The target is the IIA subunit of a mannose/fructose/sorbose family PTS system from Bacillaceae.

Target sequence: MLEFKNLKGVGIEMKAIVVTTHGTLCKGLLETAEMMVGHLENTFSLSLDGEGITKFSESMDKLITDLKNNYDEILILCDLKGGSPYNESMKHFLLNQDVVKVVAGVNLPMFVEVYIQLQSVSLDELHKLAIETGQQSISN

Starting minibinder sequence: HEEFESSFDSEEREKIRKELQEIHKKLREEKEELWEELRRSGDKEERKEIKKEMAFIKKLLLRIFFLIMALQ

Predicted structure:
């Protein structure tokens, strides 16, 4: 027996954020958020680039699998409903509906609010908060 | 006509802005220290308190960031 019980096994709830988008939108969002609040612990990104959907799908599968070893719950923020980042994320939601939630239409206020509250509320509350903040931040 | 628009000169704004930048830096450092404490903590109530303190610091960082931007 090489592995001892870890902190996750004692009922410590930790959530991760994944921001996944076409192109580098996710990187720009995270770089801007770092200016505002410093280093972004528990936050990950995956960009769909020109290497194709198959490689992206493999990278997403590996990322989510790795995150499940270190986190109890995952919130995935996508750029575009119906795009490949969203569809791959929804696959993981459907396989583990209590562990993964997905939101499309990410914007900077949505991400920042989720990041601030990440470990302070339940996954269901965080999911609602993401949608509400994202919508309420859009104005004339 | 001139009552409040001259209460604040560019040198005073720059001084305050730099002070806010130092506070922001110290809060970022405190957040990183709390993150290290959280990663090492196994006590449920201690972890809960660290999470609350980190959320509060994140809110402060955001508000201070916008104050800094307003003084540019």
């Amino acid at each position: 027996m090489l592995e001892f019980k870890n902190l996750k096994g004692v009922g410590i709830e930790m959530k991760a954020i994944v921001v996944t988008t076409h192109g580098t939108l996710c990187k720009g969002l995270l770089e801007t958020a770092e200016m505002m609040v410093g280093h972004l612990e528990n936050t990950f990104s995956l960009s769909l680039d020109g290497e194709g959907i198959t490689k992206f799908s493999e990278s997403m599968d590996k990322l989510i699998t790795d995150l499940k070893n270190n986190y109890d719950e995952i919130l995935i923020l996508c750029d575009l409903k119906g795009g490949s980042p969203y569809n791959e994320s929804m696959k993981h939601f459907l396989l583990n509906q209590d562990v993964v939630k997905v939101v499309a239409g990410v914007n900077l206020p949505m991400f920042v609010e989720v990041y601030i509250q990440l470990q302070s509320v339940s996954l269901d509350e965080l999911h609602k908060l993401a949608i509400e903040t994202g919508q309420q931040s859009i104005s004339n | 006509h001139e009552e409040f628009e001259s209460s604040f000169d560019s040198e005073e704004r720059e001084k305050i802005r730099k002070e806010l930048q130092e506070i922001h830096k110290k809060l970022r450092e405190e957040k990183e220290e709390l993150w290290e404490e959280l990663r090492r903590s196994g006590d449920k109530e201690e972890r809960k308190e660290i999470k609350k303190e980190m959320a509060f610091i994140k809110k402060l960082l955001l508000r201070i960031f916008f104050l800094i931007m307003a003084l540019q």

All structures and effects described here are computed predictions, not measurements, and real binding may differ.

Round 1 tries W35Y/K58L on the starting design, the first template. Trp35, in the binder's first helix, rests against the target's Met14, Glu41 and Asn42. Lys58, in the second helix, forms a salt bridge with target Glu41, hydrogen bonds to the Tyr115 backbone and lies against Tyr115 and Ile116. If these changes are introduced, predicted binding stays about the same, so the template stands. Tyr35 keeps the old neighbors and adds a hydrogen bond to Asn42, while Leu58 trades its polar bonds for contact with target Val37. Gains and losses may cancel.

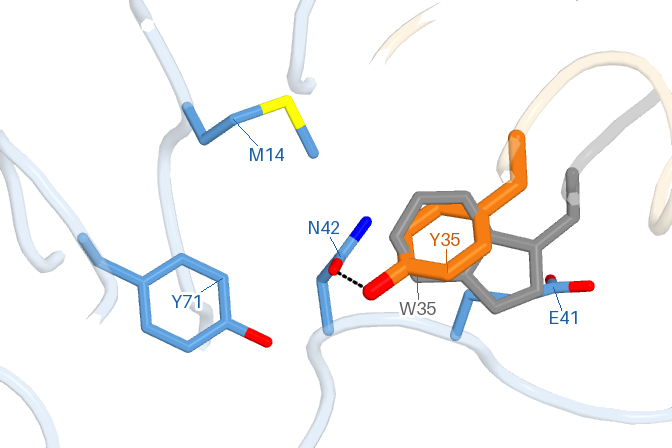
W35Y beside target Met14, Glu41, Asn42 and Tyr71, with the old side chain gray, the new one orange and target residues blue. Here and below, any dashes link polar atoms that lie close in one sampled model; the discussion ignores those that don't recur across predictions.

Round 2 tries R28L/L61F. Binder Arg28, in the first helix, leans on target Gly38, and binder Leu61, in the second, on target Val37. Carrying both changes, the binder is predicted to bind far worse than the template, and it has no reliable placement on the target. A phenyl ring may be too bulky beside Val37, though losing the long arginine could also be responsible.

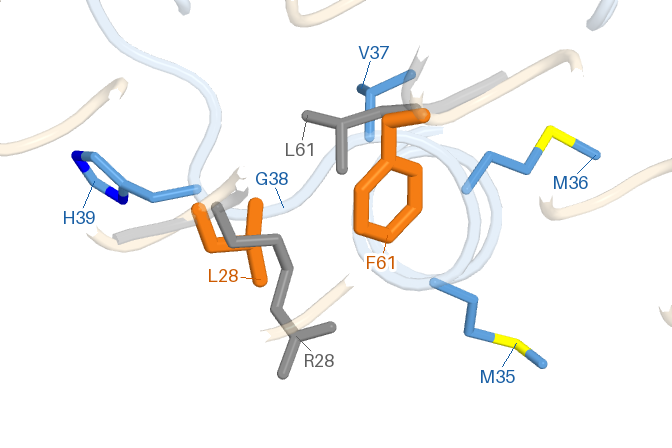
L61F and R28L overlaid on the template's pose, with target Met35, Met36, Val37, Gly38 and His39.

Round 3 tries A55S/L61N. Ala55, in the binder's second helix, only grazes target Ile116 and Ser120, while binder Leu61 meets target Val37. The pair renders the modelled binder much less sticky, with no dependable binding position. Both changes put polar groups beside hydrocarbon side chains, which probably costs them water without offering good hydrogen bonds in return.

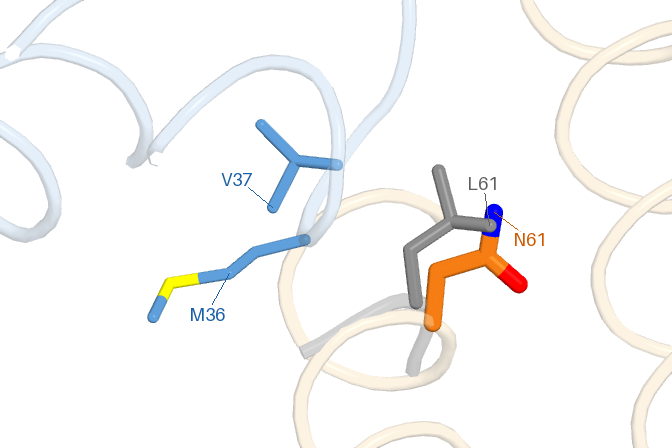
L61N overlaid on the template's pose, with target Met36 and Val37.

Round 4 tries G42L/L62H. Gly42, in the loop between the binder's helices, brushes target Leu7, Val10 and Ile12. Leu62, in the second helix, sits against target Met36 and Val112. Compared with the template, these changes produce much looser predicted binding, and the docking becomes uncertain. Histidine is likely a poor partner for that greasy patch, and the loop may also need glycine's flexibility.

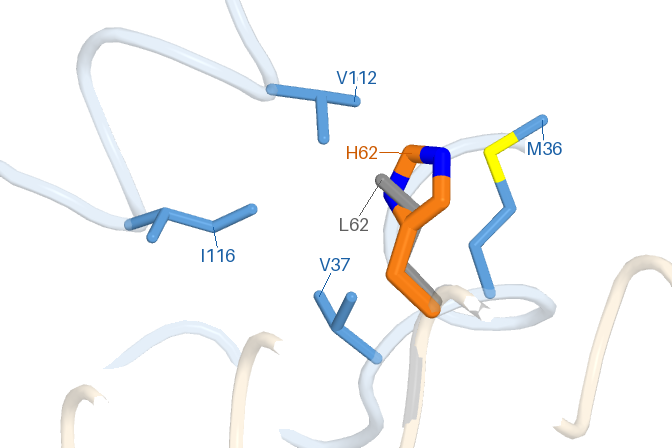
L62H overlaid on the template's pose, with target Met36, Val37, Val112 and Ile116.

Round 5 tries S41T/K58Q. The binder's loop residue Ser41 scarcely reaches target Leu7, and its Lys58 spans target Glu41, Tyr115 and Ile116. Think of this pair as a predicted downgrade. Thr41 makes no lasting contact. Gln58 stays against Tyr115 and Ile116 and hydrogen bonds to both, but the salt bridge is gone. Leucine also lost that bridge without a net penalty, so glutamine may lack its compensating hydrophobic contact, or threonine may disturb the loop.

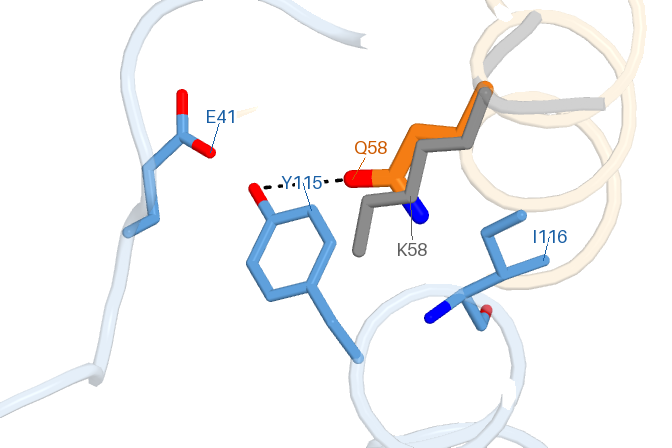
K58Q with target Glu41, Tyr115 and Ile116.

Round 6 tries K31R/K51R. Lys31, in the binder's first helix, forms a salt bridge with target Glu41 and hydrogen bonds to Tyr115 and the His39 backbone. Lys51, in the second helix, bonds to the target's Glu13 backbone and touches Gln119. If both become arginine, binding is expected to weaken sharply, and no convincing complex emerges. Charge is preserved, so shape is the likelier problem: a broad guanidinium group may not fit where a compact amine did.

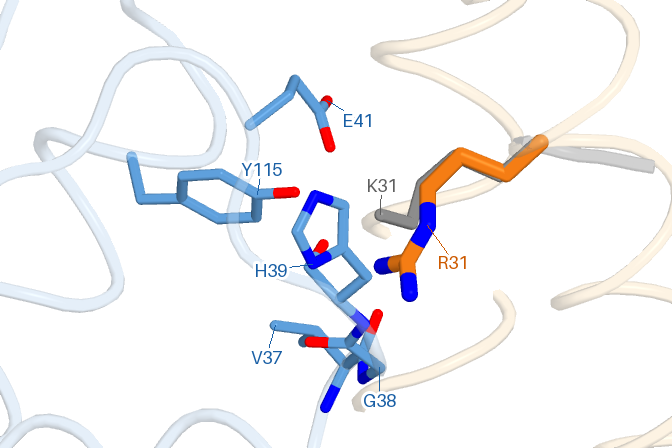
K31R overlaid on the template's pose, with target Val37, Gly38, His39, Glu41 and Tyr115.

Round 7 tries S41N/K58L, replacing the binder serine near target Leu7 and the lysine that bridges to target Glu41. Carrying these changes, the binder is predicted to bind like the template, which is retained. Asn41 finds no steady partner, and Leu58 again nestles against target Val37, Tyr115 and Ile116. With two neutral results for leucine, hydrophobic packing seems able to stand in for the polar bonds at position 58.

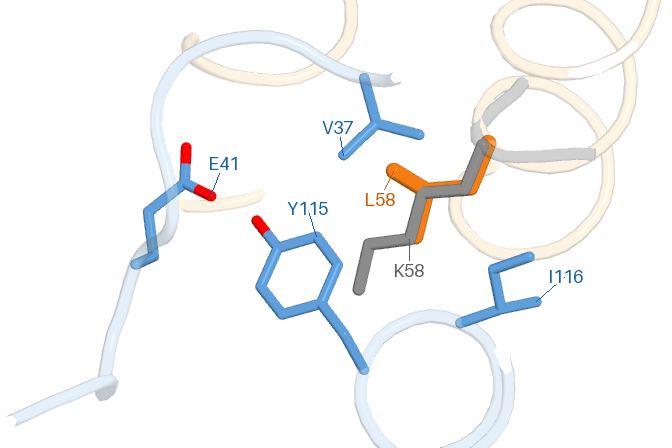
K58L with target Val37, Glu41, Tyr115 and Ile116.

Round 8 tries W35Y/K59R. Binder Trp35 covers target Met14, Glu41 and Asn42, and Lys59, in the binder's second helix, lies along target Ile116. The pair renders the binder stickier in the prediction, and this design becomes the template. Tyr35 gives up Met14 but hydrogen bonds to Asn42. Arg59 keeps Ile116 and gains a salt bridge with target Glu113, plausibly through its longer reach. Both new bonds may contribute, as neither change is tested alone.

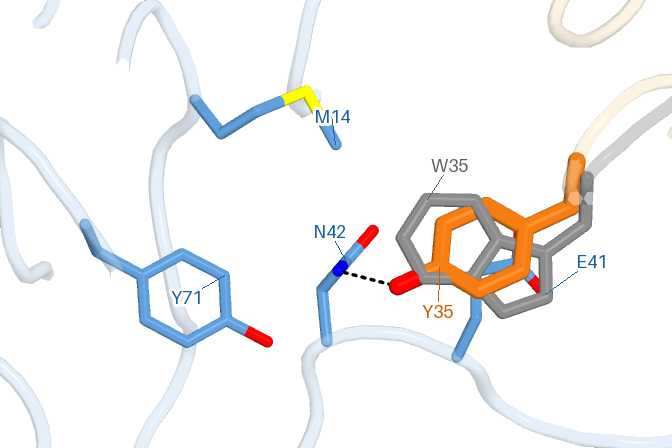
W35Y with target Met14, Glu41, Asn42 and Tyr71.

Round 9 tries K31E/Y35R. Binder Lys31 ties together target His39, Glu41 and Tyr115, while binder Tyr35 lies against target Glu41 and Asn42, hydrogen bonding to the latter. Compared with the template, the pair produces looser predicted binding. Glu31 loses the lysine's bonds and only skims target Val37. Arg35 forms a salt bridge with Glu41 but leaves Asn42. Moving the positive charge along the helix apparently cannot replace the old network, and Glu31 may be repelled by target Glu41.

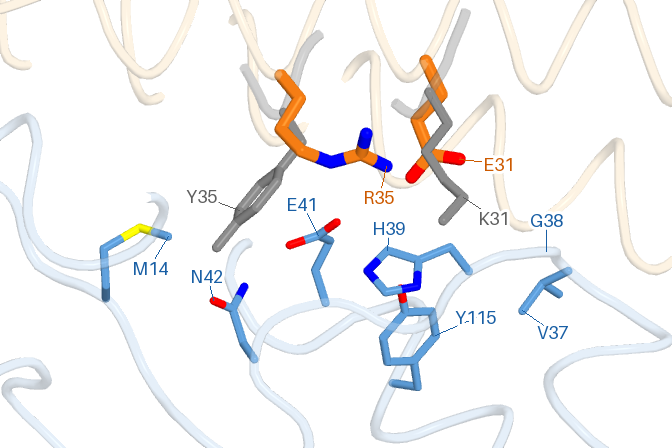
Y35R and K31E with target Met14, His39, Glu41, Asn42 and Tyr115.

Round 10 tries A55Q/L61N. Binder Ala55 is just within reach of target Ile116 and Ser120, and binder Leu61 contacts target Val37. Think of this as a large predicted downgrade, with no trustworthy bound arrangement. Asn61 has now fared badly with two different partners, suggesting that Val37 needs a nonpolar neighbor, although both partners also make position 55 polar.

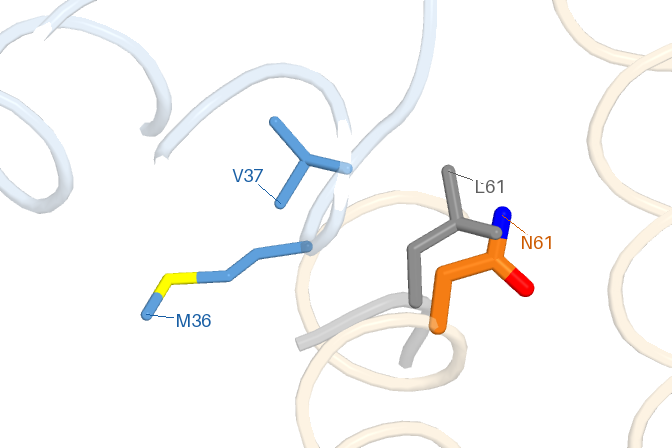
L61N overlaid on the template's pose, with target Met36 and Val37.

Round 11 tries K31Y/F66D. Binder Lys31 bonds to target His39, Glu41 and Tyr115, and Phe66, late in the binder's second helix, lightly touches target Met36. If these changes are introduced, predicted binding weakens greatly. Tyr31 lies against Glu41 and hydrogen bonds to it but loses the other partners, and Asp66 makes no stable contact. Binder Tyr35 also leaves target Asn42, and binder Lys58 shifts from Glu41 toward Val37 and His39. The ring may disrupt this polar cluster, while aspartate puts charge near a hydrophobic patch.

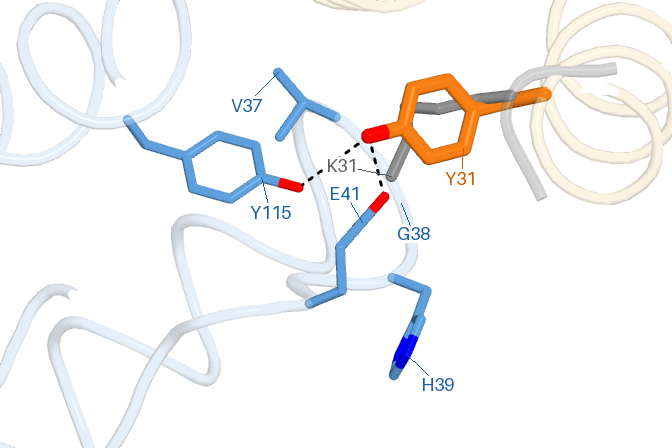
K31Y with target Val37, Gly38, His39, Glu41 and Tyr115.

Round 12 tries L38F/R47N. Leu38, in the binder's first helix, rests on Met14 in a target strand. Arg47, in the second helix, passes lightly over target Val10, Gly11, Glu13 and Met14. Carrying this pair, the binder is expected to bind far worse than the template, and its position is unresolved. Phenylalanine may crowd Met14, or asparagine may be too short to follow the target's loop.

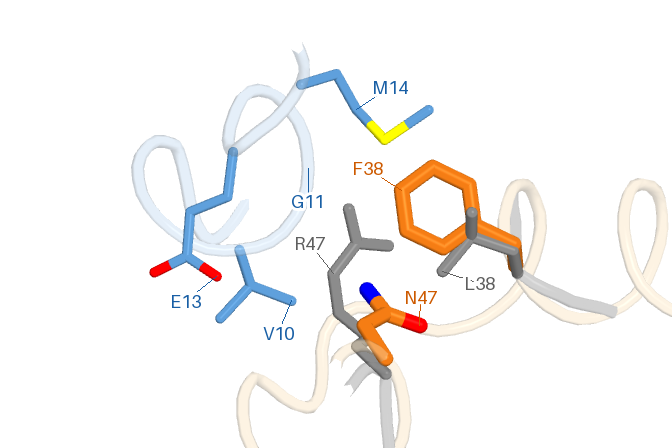
R47N and L38F overlaid on the template's pose, with target Val10, Gly11, Glu13 and Met14.

Round 13 tries A55Y/R59I. Binder Ala55 sits at the edge of target Ile116 and Ser120, and binder Arg59 pairs with target Glu113 while lying on Ile116. The changes render the modelled binder far less sticky, without a credible docking position. Isoleucine cannot form the salt bridge, and tyrosine may be too large for the gap beside the target helix.

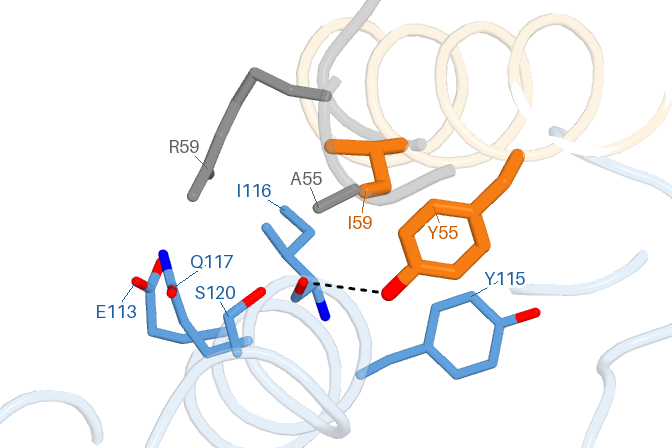
R59I and A55Y with target Glu113, Tyr115, Ile116, Gln117 and Ser120.

Round 14 tries E32L/R59Q. Glu32, in the binder's first helix, hardly contacts target His39, whereas binder Arg59 engages target Glu113 and Ile116. Compared with the template, these changes produce much looser predicted binding and no well-defined complex. Glutamine removes the charge facing Glu113, which may matter. The slight contact at position 32 does not show what leucine contributes.

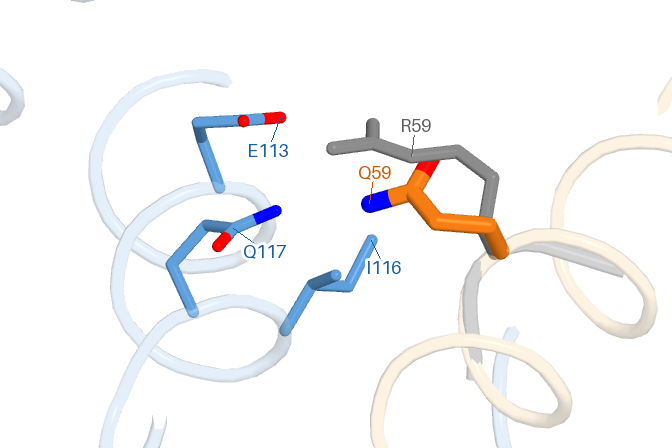
R59Q overlaid on the template's pose, with target Glu113, Ile116 and Gln117.

Round 15 tries R39V/A55V. Arg39, in the binder's first helix, has no consistent target contact, and binder Ala55 only grazes target Ile116 and Ser120. Think of the pair as a predicted upgrade, carried forward as the new template. Val55 now presses against Ile116, and Val39 just reaches target Val10. A modest nonpolar branch probably fills space that alanine left open, though the two changes are not separated. The gain comes even as binder Lys58 loses its salt bridge with target Glu41.

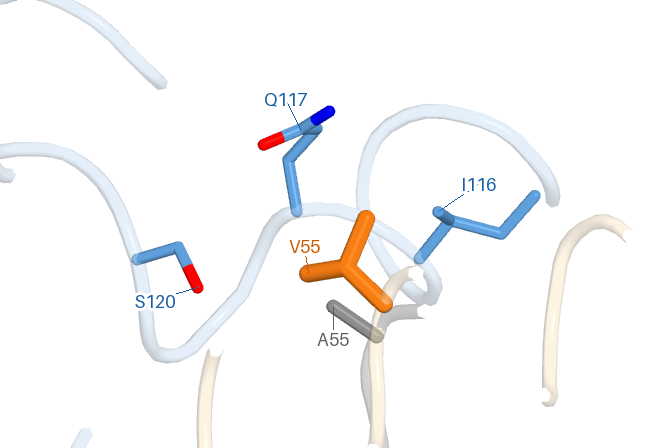
A55V with target Ile116, Gln117 and Ser120.

Round 16 tries K31M/K58H. Binder Lys31 still bonds to target His39, Glu41 and Tyr115. Binder Lys58 lies along target Tyr115 and Ile116 and bonds to the Tyr115 backbone. If both are replaced, binding is predicted to fall steeply, and the binder cannot be placed with confidence. Methionine lacks the amine that organizes the polar contacts, and histidine's rigid ring may fit poorly where lysine or leucine could settle.

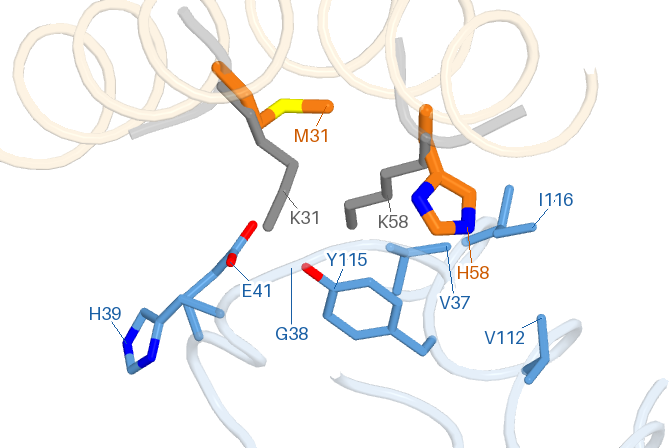
K58H and K31M overlaid on the template's pose, with target Val37, His39, Glu41, Tyr115 and Ile116.

Round 17 tries R59P/F65D. Binder Arg59 contacts target Glu113 and Ile116, and Phe65, in the binder's second helix, covers target Met35 and Met36. Carrying these changes, the binder is predicted to bind far worse than the template, with no reliable orientation. Either could be responsible: proline removes the salt bridge and tends to break helices, while aspartate sets a charge against the methionines.

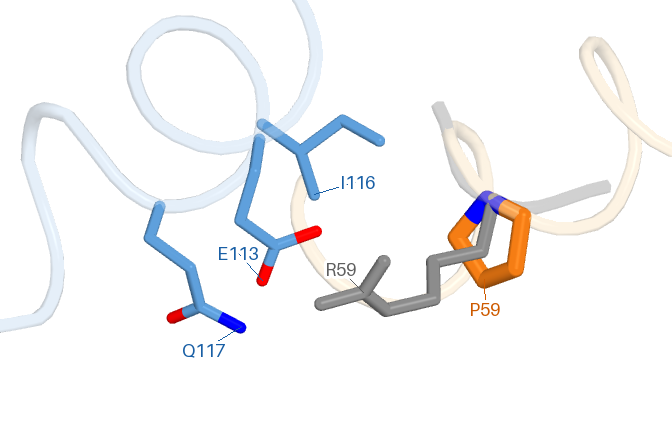
R59P overlaid on the template's pose, with target Glu113, Ile116 and Gln117.

Round 18 tries K31M/R59K. Binder Lys31 links target His39, Glu41 and Tyr115, and binder Arg59 reaches across target Ile116 to Glu113. The pair renders the binder less sticky in the model. Met31 holds no steady contact, and Lys59 keeps Ile116 without the salt bridge. Both losses probably count. The predicted drop is smaller than in round 16, hinting that His58 added to the damage there.

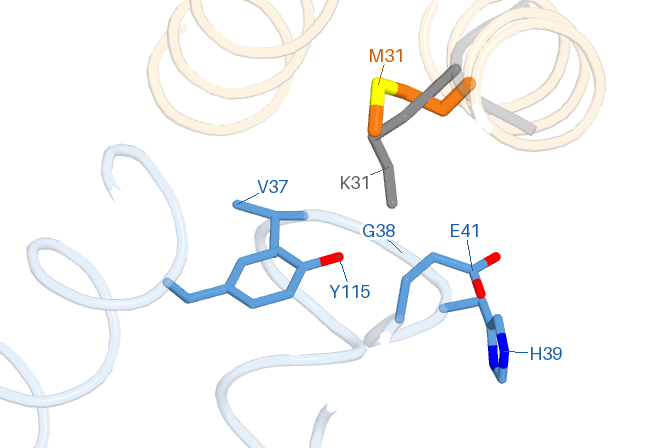
K31M with target Val37, Gly38, His39, Glu41 and Tyr115.

Round 19 tries R47Y/F65M. In this template, binder Arg47 hydrogen bonds to the target's Ile12 backbone, and binder Phe65 spans target Met35 and Met36. Compared with the template, the changes produce looser predicted binding. Tyr47 lies against Ile12 and Met14 without the hydrogen bond, and Met65 keeps only Met36. Nearby, binder Leu38 moves from target Met14 to Leu7, and binder Tyr35 loses its packing against target Asn42. The new ring may displace useful contacts, while methionine covers less surface than phenylalanine.

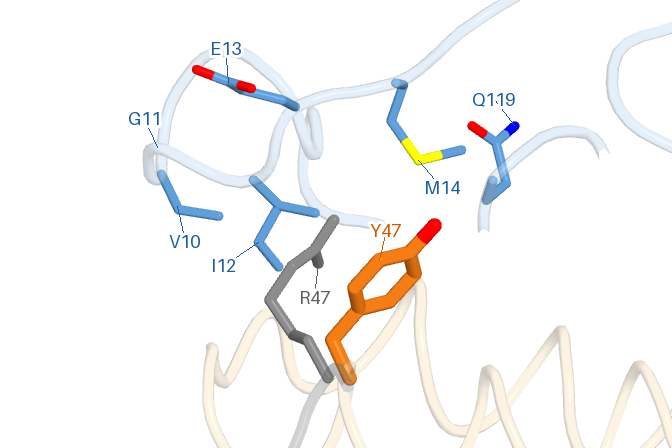
R47Y with target Val10, Gly11, Ile12, Glu13, Met14 and Gln119.

The best design overall is the template from round 15, which carries W35Y/R39V/A55V/K59R. It has a confidently modelled interface and is predicted to bind far better than the starting design.

Final sequence: HEEFESSFDSEEREKIRKELQEIHKKLREEKEELYEELVRSGDKEERKEIKKEMVFIKRLLLRIFFLIMALQ

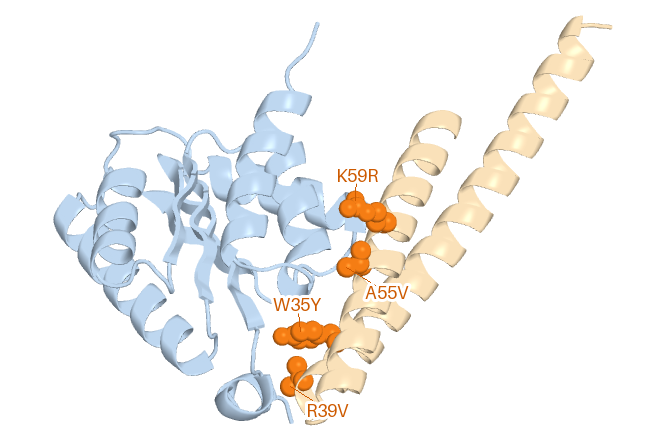
The whole final complex, with the target pale blue, the binder pale orange and side chains that differ from the start as orange spheres.

The predictions favor a binder whose second helix lays nonpolar side chains against the target's helices: Val55 on Ile116, Leu61 on Val37, Leu62 on Met36, Val37 and Val112, and Phe65 across Met35 and Met36. Binder position 58 appears to need a chain that fits along target Tyr115 and Ile116, with lysine or leucine serving and the salt bridge dispensable.

Around that core, the predictions favor well-placed polar groups. Binder Lys31 joins target His39, Glu41 and Tyr115, and every variant replacing it is predicted to bind worse. Binder Tyr35 offers a hydroxyl to target Asn42, and binder Arg59 reaches target Glu113. At the edges, the best design keeps His24, Arg28, Leu38, Arg47 and Lys51, which meet the target's Met36, Gly38, Met14, Ile12 and Glu13, respectively.

The predictions argue against polar or charged side chains in the hydrophobic core, bulky rings at binder positions 38, 55 and 61, proline within the second helix, and loss of the positive charge at 31 or 59. Because every round makes two changes together, these preferences are inferred from pairs and remain tentative for any single position.